Editing a nanobody against a Hymenobacter TonB C-terminal domain-containing protein

The target is a TonB C-terminal domain-containing protein from Hymenobacter: MKNFTQFLFLVAVLLLGARRVQAQGILTTGAHAGGGDALAPASVVSPDSIYVNTDSRPTFAGGDAALTTYLTKNIRYPEAALRQHVSGRVYVSFVLNREGRVTDAHVVRGPGYGLNDEALRLVWLMPNWAPARQQGQAVRVACTIPINFDTQH

The starting nanobody, numbered sequentially like the target, is: QVQLQESGGGLVQAGGSLRLSCATSTHTFSDYSFAWFRQAPGKEREFVAVLRVERGSTDYANSVKNRFTISRDNAKNTVYLQMNSLKPEDTAVYYCAAVWEDLDEGPSDGENNWGQGTQVTVSS

A model of the two together, with the target as the first chain:
């Protein structure tokens, strides 16, 4: 057992919500900016297009468990949100490029109080994902991830 | 406890250069990925540059590509942002940010994954 046991109790509630929401968000939502541009013909894959649906979805290295661990270990609740008892979900839209790196990240919606900025930090600094693939080729894909922020107790 | 301290901001004429520094206190500096963000008055905080541990990759916002360079000096536990050909649109508070990449090791303190910021003002 790692030395983060007390953080695991607090984050376990966050992890369950985040794990469930993040998996759904990544699978189903297109990027608001790039979604309409990914219109490559079915028989031709365009490397510069941004897809919203792909044959093979992108996966975080190590799967959903690793994504949950990344968020758990790196989330820092902003002081302004703690002082004002602000909780909530920040929706971050981004593109995963053909190497699986995050690009084009922005907050779609969130409660503010520093939570939007914190969510941007977490997304922009993600390690590489396994890229999305279309007809066997790595492609750019639009993603949206909800990040849950819940106060202790 | 990991703390991030930015320095090197100031007033500079358009076309000029500045080098921002982000000093850290962690002995596991090489396990962190770092980024610079900026926030102009009345605007949302926006991404500037990232330097990731894996593969040593860097990425930049389109507005700063080819003008700004992010780098690190592991011996000094310091991340840099070299800013050249500065424009008035670059005026903002610049923030250093970090995450650790080793999922088996966490930061010792989650409260300081953002720096406090350094002001850059570019006069026309």
């Amino acid at each position: 057992m790692k030395n983060f046991t007390q953080f695991l109790f607090l984050v376990a509630v966050l992890l369950l919500g985040a794990r469930r929401v993040q998996a759904q968000g990544i699978l189903t939502t297109g990027a608001h900016a790039g979604g309409g541009d990914a219109l490559a013909p079915a028989s031709v894959v365009s490397p510069d297009s941004i897809y919203v649906n792909t044959d093979s979805r992108p996966t975080f290295a190590g799967g959903d468990a690793a994504l949950t661990t990344y968020l758990t270990k790196n989330i820092r609740y902003p002081e302004a949100a703690l002082r004002q008892h602000v909780s909530g979900r920040v929706y971050v839209s981004f593109v995963l490029n053909r190497e699986g790196r995050v690009t084009d990240a922005h907050v779609v919606r969130g409660p503010g109080y520093g939570l939007n900025d914190e969510a941007l930090r977490l997304v922009w600094l993600m390690p590489n994902w396994a890229p999305a693939r279309q007809q066997g080729q790595a492609v750019r894909v639009a993603c949206t991830i909800p990040i849950n922020f819940d106060t202790q107790h | 406890q990991v703390q991030l301290q930015e320095s090197g901001g100031g007033l500079v004429q358009a076309g000029g250069s500045l080098r921002l520094s982000c000093a850290t206190s962690t002995h596991t500096f090489s396990d962190y990925s770092f980024a610079w963000f900026r926030q102009a008055p009345g605007k949302e905080r926006e991404f500037v540059a990232v330097l990731r541990v894996e593969r040593g990759s860097t990425d930049y916002a389109n507005s700063v590509k080819n003008r700004f360079t992010i780098s690190r000096d592991n011996a000094k536990n310091t991340v840099y942002l070299q800013m050249n050909s500065l424009k008035p649109e670059d005026t903002a508070v610049y923030y250093c940010a970090a995450v650790w990449e080793d999922l088996d090791e966490g930061p010792s303190d989650g409260e300081n994954n953002w720096g406090q910021g350094t002001q850059v003002t570019v006069s026309s």

Every structure and outcome here is a computed prediction, with no experiment to confirm it.

Is the binder edit Asn112Asp an upgrade over the starting design? Yes, predicted binding improves. Asn112, in CDR3, only grazes target Arg76, and the aspartate has no steady partner. Elsewhere, binder Glu101 gains packing on target Pro127, and binder Asn113 a hydrogen bond to target Glu118, so the benefit may be indirect. This candidate becomes the incumbent, the design on which further edits are made.

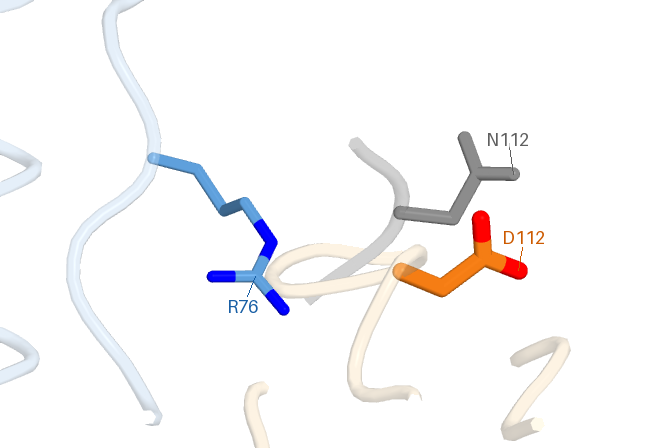
Asn112Asp beside target Arg76, with the old side chain gray, the new one orange and the target blue. Only one of the repeated predictions is pictured each time, with dashes for its possible hydrogen bonds; the text follows the consensus of the predictions, so the two can differ.

Does Asp109Glu/Asn113Asp weaken or strengthen binding? It greatly weakens predicted binding, and the incumbent stays. Within CDR3, Asp109 only brushes target Arg76, whereas Asn113 lies against target Arg76 and Arg121 and hydrogen-bonds to Glu118. An aspartate might repel that glutamate, but the candidate cannot be placed reliably on the target, so its contacts offer no check.

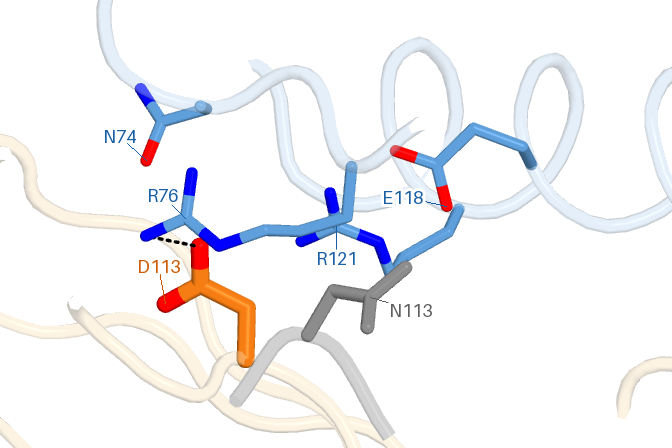
Asn113Asp with target Asn74, Arg76, Glu118 and Arg121.

Would you expect Arg52Glu/Pro107Asp to help the binder engage? No, it is predicted to hinder engagement severely and is dropped. Binder Arg52, in CDR2, hydrogen-bonds to the backbone of target Val102, Trp124 and Met126, despite the like charge of target Arg101 nearby. Binder Pro107 merely skims target Lys73. Glutamate cannot donate hydrogen bonds as arginine does, which is a plausible cause, although no dependable complex emerges to inspect.

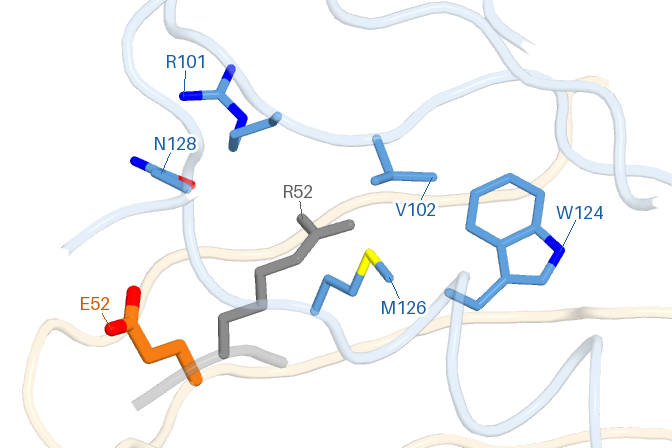
Arg52Glu, laid onto the earlier design's pose, with target Arg101, Val102, Trp124 and Met126.

Is binding preserved, improved or reduced following Arg55Gly/Gly106Pro? It is preserved in the prediction, so the incumbent stands. Binder Arg55 and Gly106 have only glancing contacts with target Asn128 and Lys73, respectively, and their replacements have no lasting ones. The salt bridge from binder Asp59 to target Arg101 also goes, suggesting that it is dispensable.

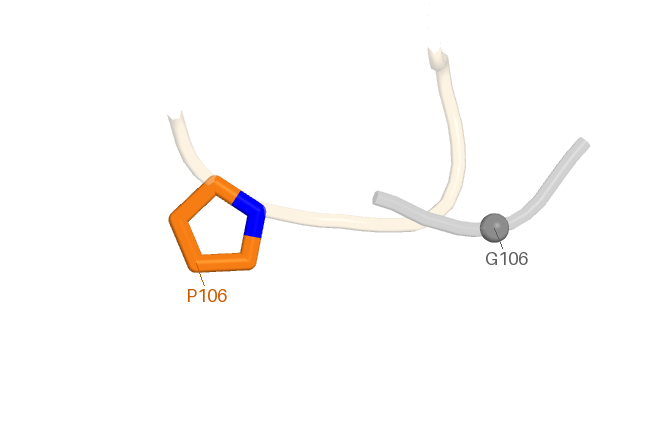
Gly106Pro, with the old binder laid onto the new pose and no target residue close enough to draw.

With Glu101Leu/Glu111Leu, is binding tightened or loosened? Tightened, by the look of the model. In CDR3, Leu101 keeps the glutamate's packing on target Pro127 and also reaches target Tyr70, while position 111 only grazes target Arg76 before and after. A nonpolar side chain probably suits the proline and tyrosine rings better than a charge does, but neither edit is tested alone. Both carry forward.

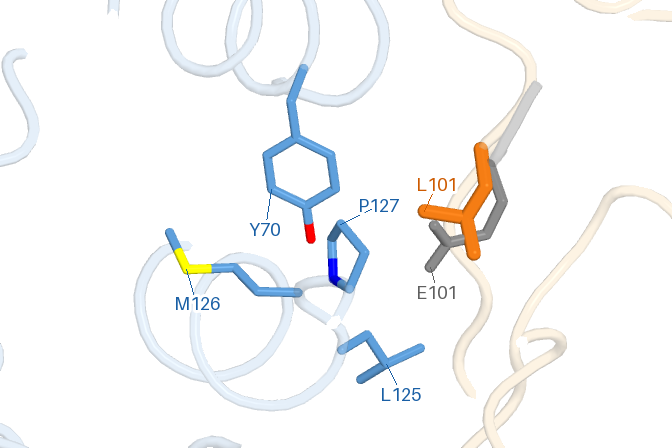
Glu101Leu with target Tyr70, Leu125, Met126 and Pro127.

Is Ala98Tyr/Leu103Ala an upgrade over the incumbent? No, it is a large predicted downgrade and is discarded. Binder position 98 keeps its backbone hydrogen bond to target Arg121. Binder Leu103 rests on the target's helical residues Ala66, Thr69 and Tyr70, whereas alanine just brushes Lys73. Binder Trp114 also loses its hydrogen bond to target Glu118. The cost could come from lost packing, the tyrosine's bulk or both.

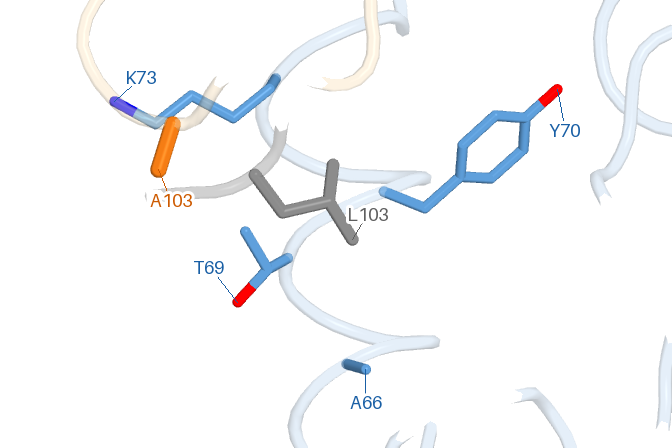
Leu103Ala with target Ala66, Thr69, Tyr70 and Lys73.

Does Ala35Ser/Glu105Tyr weaken or strengthen binding? It weakens modelled binding, so neither edit stays. Binder position 105 goes from a faint contact with target Lys73 to a backbone hydrogen bond, and binder Leu103 gains one too. In CDR1, Ser35 sits against target Leu125 as alanine does. A hydroxyl may be unwelcome beside that leucine, though the contacts themselves show no loss.

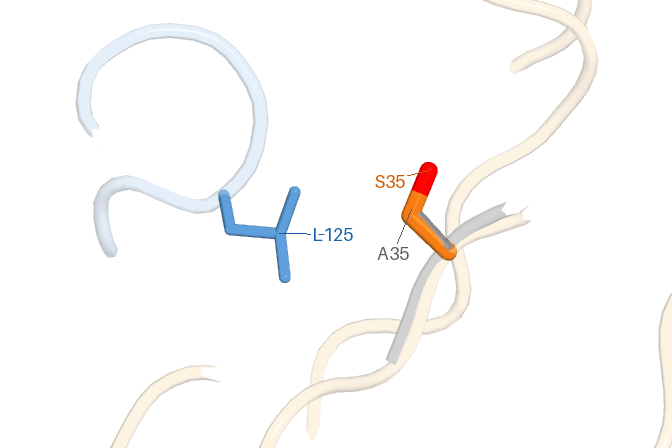
Ala35Ser with target Leu125.

Would you expect Phe34Trp/Val99Asn to help engagement? No, the prediction is much poorer, and the incumbent remains. Either ring at binder position 34 hardly reaches target Leu125. Binder Val99 nestles against target Tyr70, Asn74 and Leu125. Asparagine keeps those neighbors and adds hydrogen bonds to target Tyr70 and Arg121, while binder Phe37 loses its packing on Arg121. Perhaps the new bonds fail to repay the cost of stripping water from an amide, or the tryptophan crowds the binder.

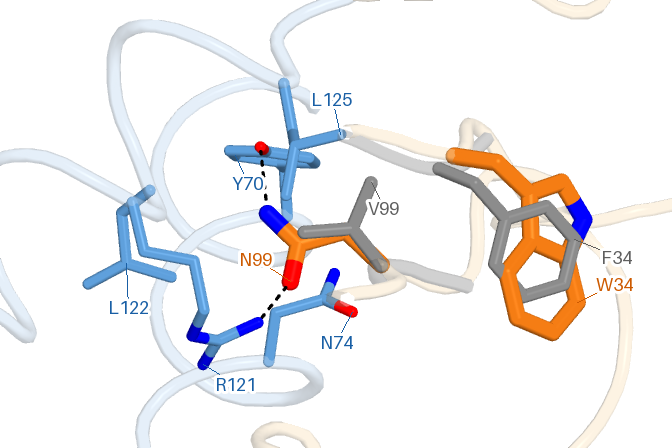
Phe34Trp/Val99Asn with target Tyr70, Asn74, Arg121 and Leu125.

Is binding preserved, improved or reduced following Asp104Gly? Computed binding is preserved. Binder Asp104 has no settled contact, while the glycine forms a backbone hydrogen bond to target Lys73, as do binder Asp102 and Gly106. These additions bring no evident net gain, and the edit is not kept.

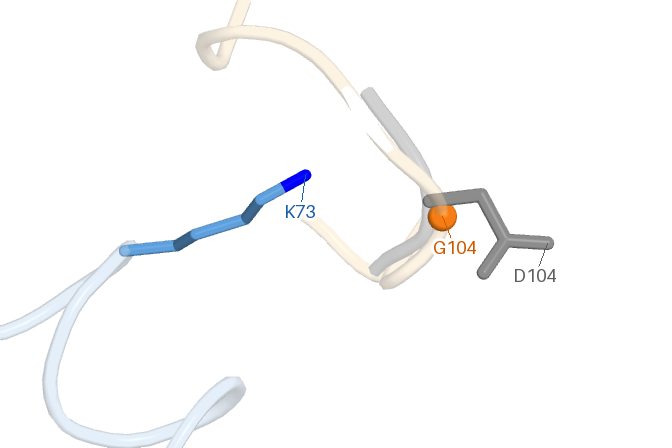
Asp104Gly with target Lys73.

With Leu103Phe/Asn113Arg, is binding tightened or loosened? Seemingly neither, in the model, so the incumbent holds. Binder Phe103 retains target Thr69 and Tyr70 and trades Ala66 for Phe60. Binder Arg113 exchanges the hydrogen bond to target Glu118 for bonds to Asn74 and the Lys73 backbone, but brings positive charge close to target Arg76 and Arg121. Gains and costs may cancel.

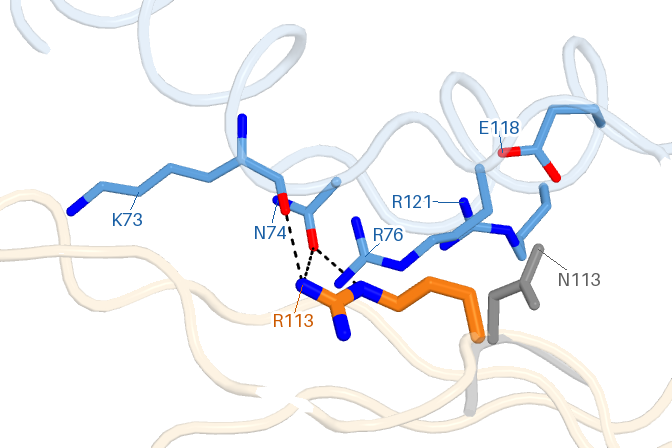
Asn113Arg with target Lys73, Asn74, Arg76, Glu118 and Arg121.

Is Ser33Asn/Leu101Pro an upgrade? No, it is a predicted sideways move and is not adopted. In CDR1, Ser33 scarcely meets target Leu125, whereas asparagine packs against it and hydrogen-bonds to its backbone. Binder Pro101 keeps target Pro127 but lets go of Tyr70. The edits could offset each other, or both could matter little.

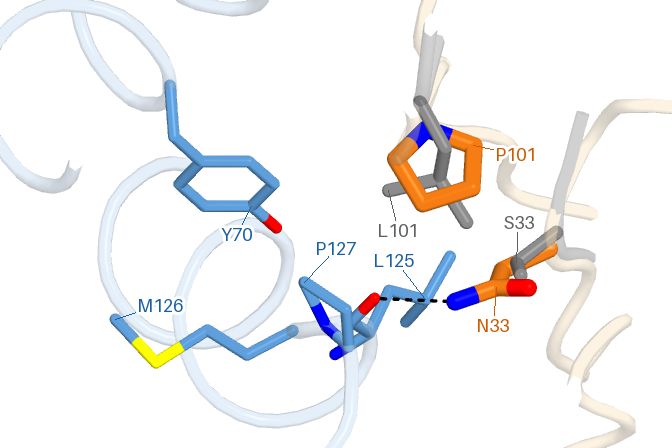
Ser33Asn/Leu101Pro with target Tyr70, Leu125, Met126 and Pro127.

Does Leu101Asp/Leu103Lys weaken or strengthen binding? It weakens predicted binding and is set aside. Binder Asp101 loses the leucine's contacts with target Tyr70 and Pro127, and binder Lys103 leaves target Ala66, Thr69 and Tyr70 for a light touch on Lys73. Charged groups prefer water, which may explain why both withdraw from this largely nonpolar surface.

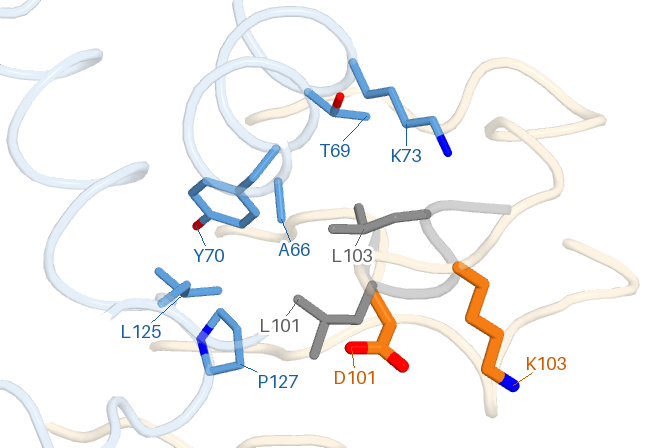
Leu101Asp/Leu103Lys with target Ala66, Thr69, Tyr70, Lys73 and Pro127.

Would you expect Leu103Ser/Gly106Ser to help engagement? No, modelled engagement seems unaffected, and the incumbent stays. Binder Ser103 swaps the leucine's helix packing for a backbone hydrogen bond to target Lys73, which binder position 106 still only skims. Binder Asp102 also bonds to Lys73 through its backbone, and binder Gln1 meets target Arg76. The leucine's packing therefore appears replaceable, at least in this combination.

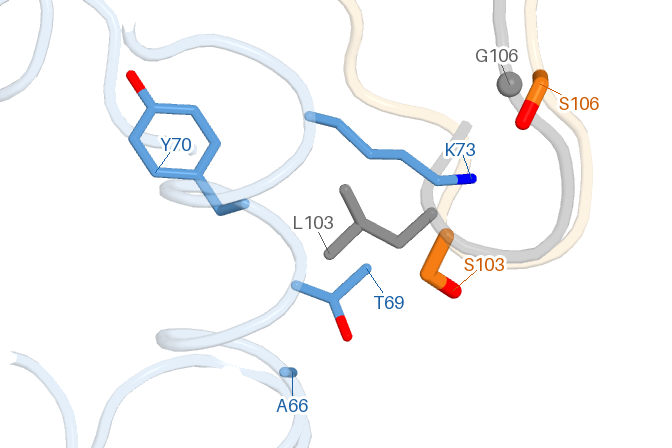
Leu103Ser/Gly106Ser with target Ala66, Thr69, Tyr70 and Lys73.

Is binding preserved, improved or reduced following Ala98Gln/Val99Met? It is reduced in the prediction, and the pair is dropped. Binder Gln98 retains the backbone bond to target Arg121, and binder Met99 adds target Leu122 to the valine's contacts. Binder Leu103 gains a backbone bond to target Lys73, but binder Phe37 comes off Arg121. Larger side chains here may disturb the surrounding fit.

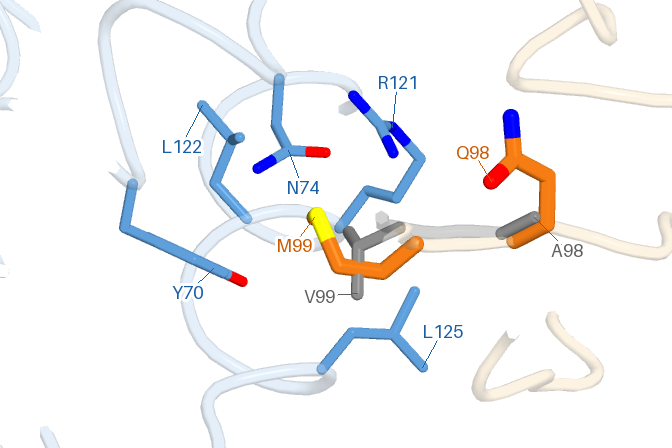
Ala98Gln/Val99Met with target Tyr70, Asn74, Arg121, Leu122 and Leu125.

With Val99Ile/Leu103Glu, is binding tightened or loosened? Greatly loosened, according to the model, so the incumbent continues. Binder Ile99 adds target Arg121 and Leu122 to the valine's contacts, and binder Ser57 meets target Arg101, but binder Trp100 loses its backbone bond to target Asn74. Binder Glu103 gives up the helix packing and only grazes target Lys73. Crowding at 99 and charge at 103 are both plausible causes.

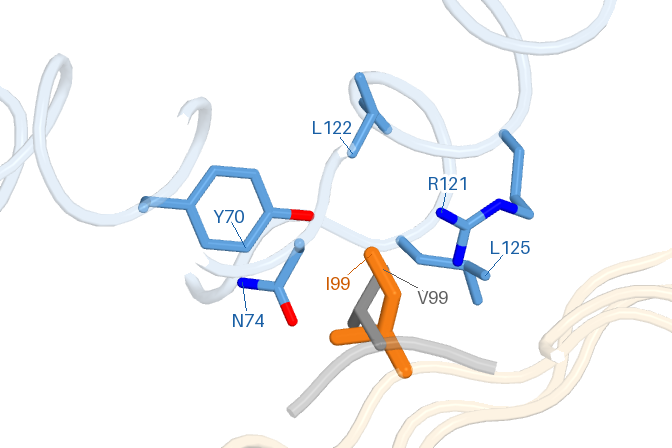
Val99Ile with target Tyr70, Asn74, Arg121, Leu122 and Leu125.

Is Val99Ala/Leu101Trp an upgrade over the incumbent? No, predicted binding is about level, and neither edit is kept. Binder Ala99 holds on to target Leu125 but loses Tyr70 and Asn74, while binder Trp101 keeps only target Pro127. Binder Leu111 gains a backbone bond to target Arg76. Position 99 seems to tolerate shrinking better than growing, though every comparison involves a second edit.

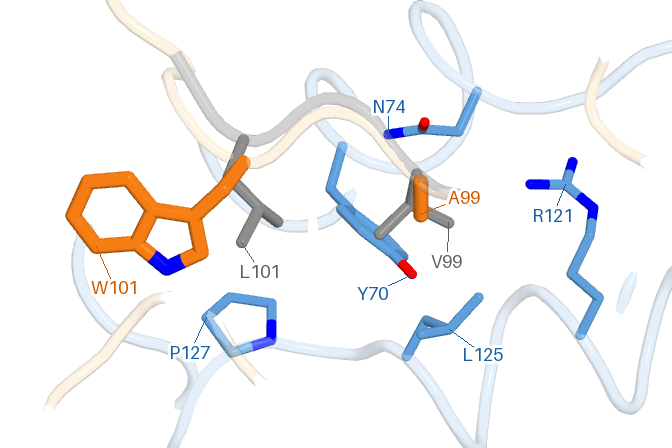
Val99Ala/Leu101Trp with target Tyr70, Asn74, Leu125 and Pro127.

Does Ser33Asn/Asp104Ser weaken or strengthen binding? It strengthens predicted binding, and both edits carry forward. Binder Asn33 turns a faint contact with target Leu125 into a hydrogen bond to its backbone. Binder Ser104, unlike the unengaged aspartate, makes a backbone bond to target Lys73, joined by binder Asp102 and Gly106. Meanwhile, binder Phe37 leaves target Arg121 and binder Leu101 leaves target Tyr70. Similar new bonds appear in earlier candidates without a gain, so the benefit may depend on the combination.

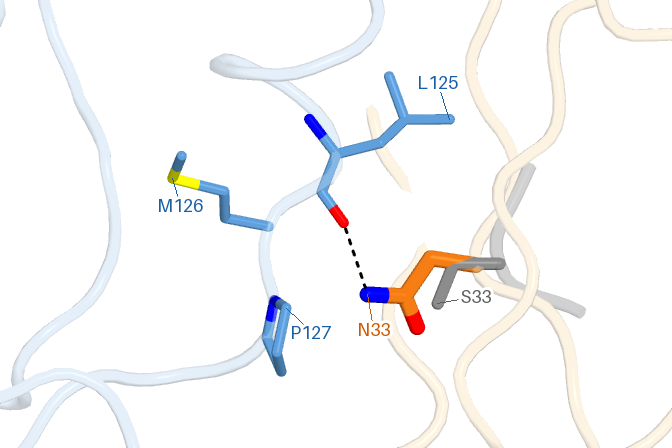
Ser33Asn with target Leu125, Met126 and Pro127.

The best design overall carries Ser33Asn/Glu101Leu/Asp104Ser/Glu111Leu/Asn112Asp. Its interface is modelled with confidence, and it is predicted to bind far better than the starting nanobody.

Its sequence is: QVQLQESGGGLVQAGGSLRLSCATSTHTFSDYNFAWFRQAPGKEREFVAVLRVERGSTDYANSVKNRFTISRDNAKNTVYLQMNSLKPEDTAVYYCAAVWLDLSEGPSDGLDNWGQGTQVTVSS

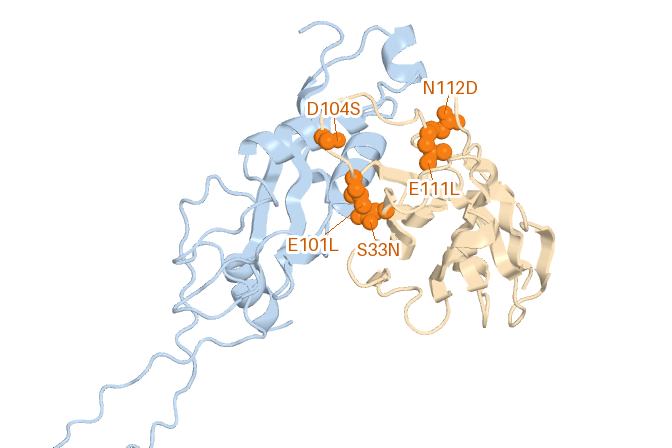
The whole final complex, with the target pale blue, the binder pale orange and the side chains that differ from the start as orange spheres.

What, then, does this target want from a binder? The predictions favor nonpolar cover for target Tyr70, Leu125 and Pro127: alanine at binder position 35, a compact valine or alanine at 99, and a hydrophobic residue at 101. At binder position 103, leucine lies along the target helix, with phenylalanine and serine also tolerated. The binder's framework residues Phe37 and Phe47 cover target Trp124, while its Arg45 and Trp114 engage target Asp117 and Glu118, although no candidate edits those four.

Among polar contacts, the predictions favor keeping binder Arg52 for its bonds to the target backbone and binder Asn113 for its bond to target Glu118. They also favor Asn33 together with Ser104 in the binder, reaching target Leu125 and Lys73. They argue against acids at binder positions 52, 101 and 113, either charge at 103, a hydroxyl at 35, added bulk at 98, and bulk or polarity at 99. These cautions are inferred from paired edits. Across the candidates, extra contacts alone are a poor guide to predicted binding, and the fit of each side chain's size and polarity to its surroundings appears to matter more.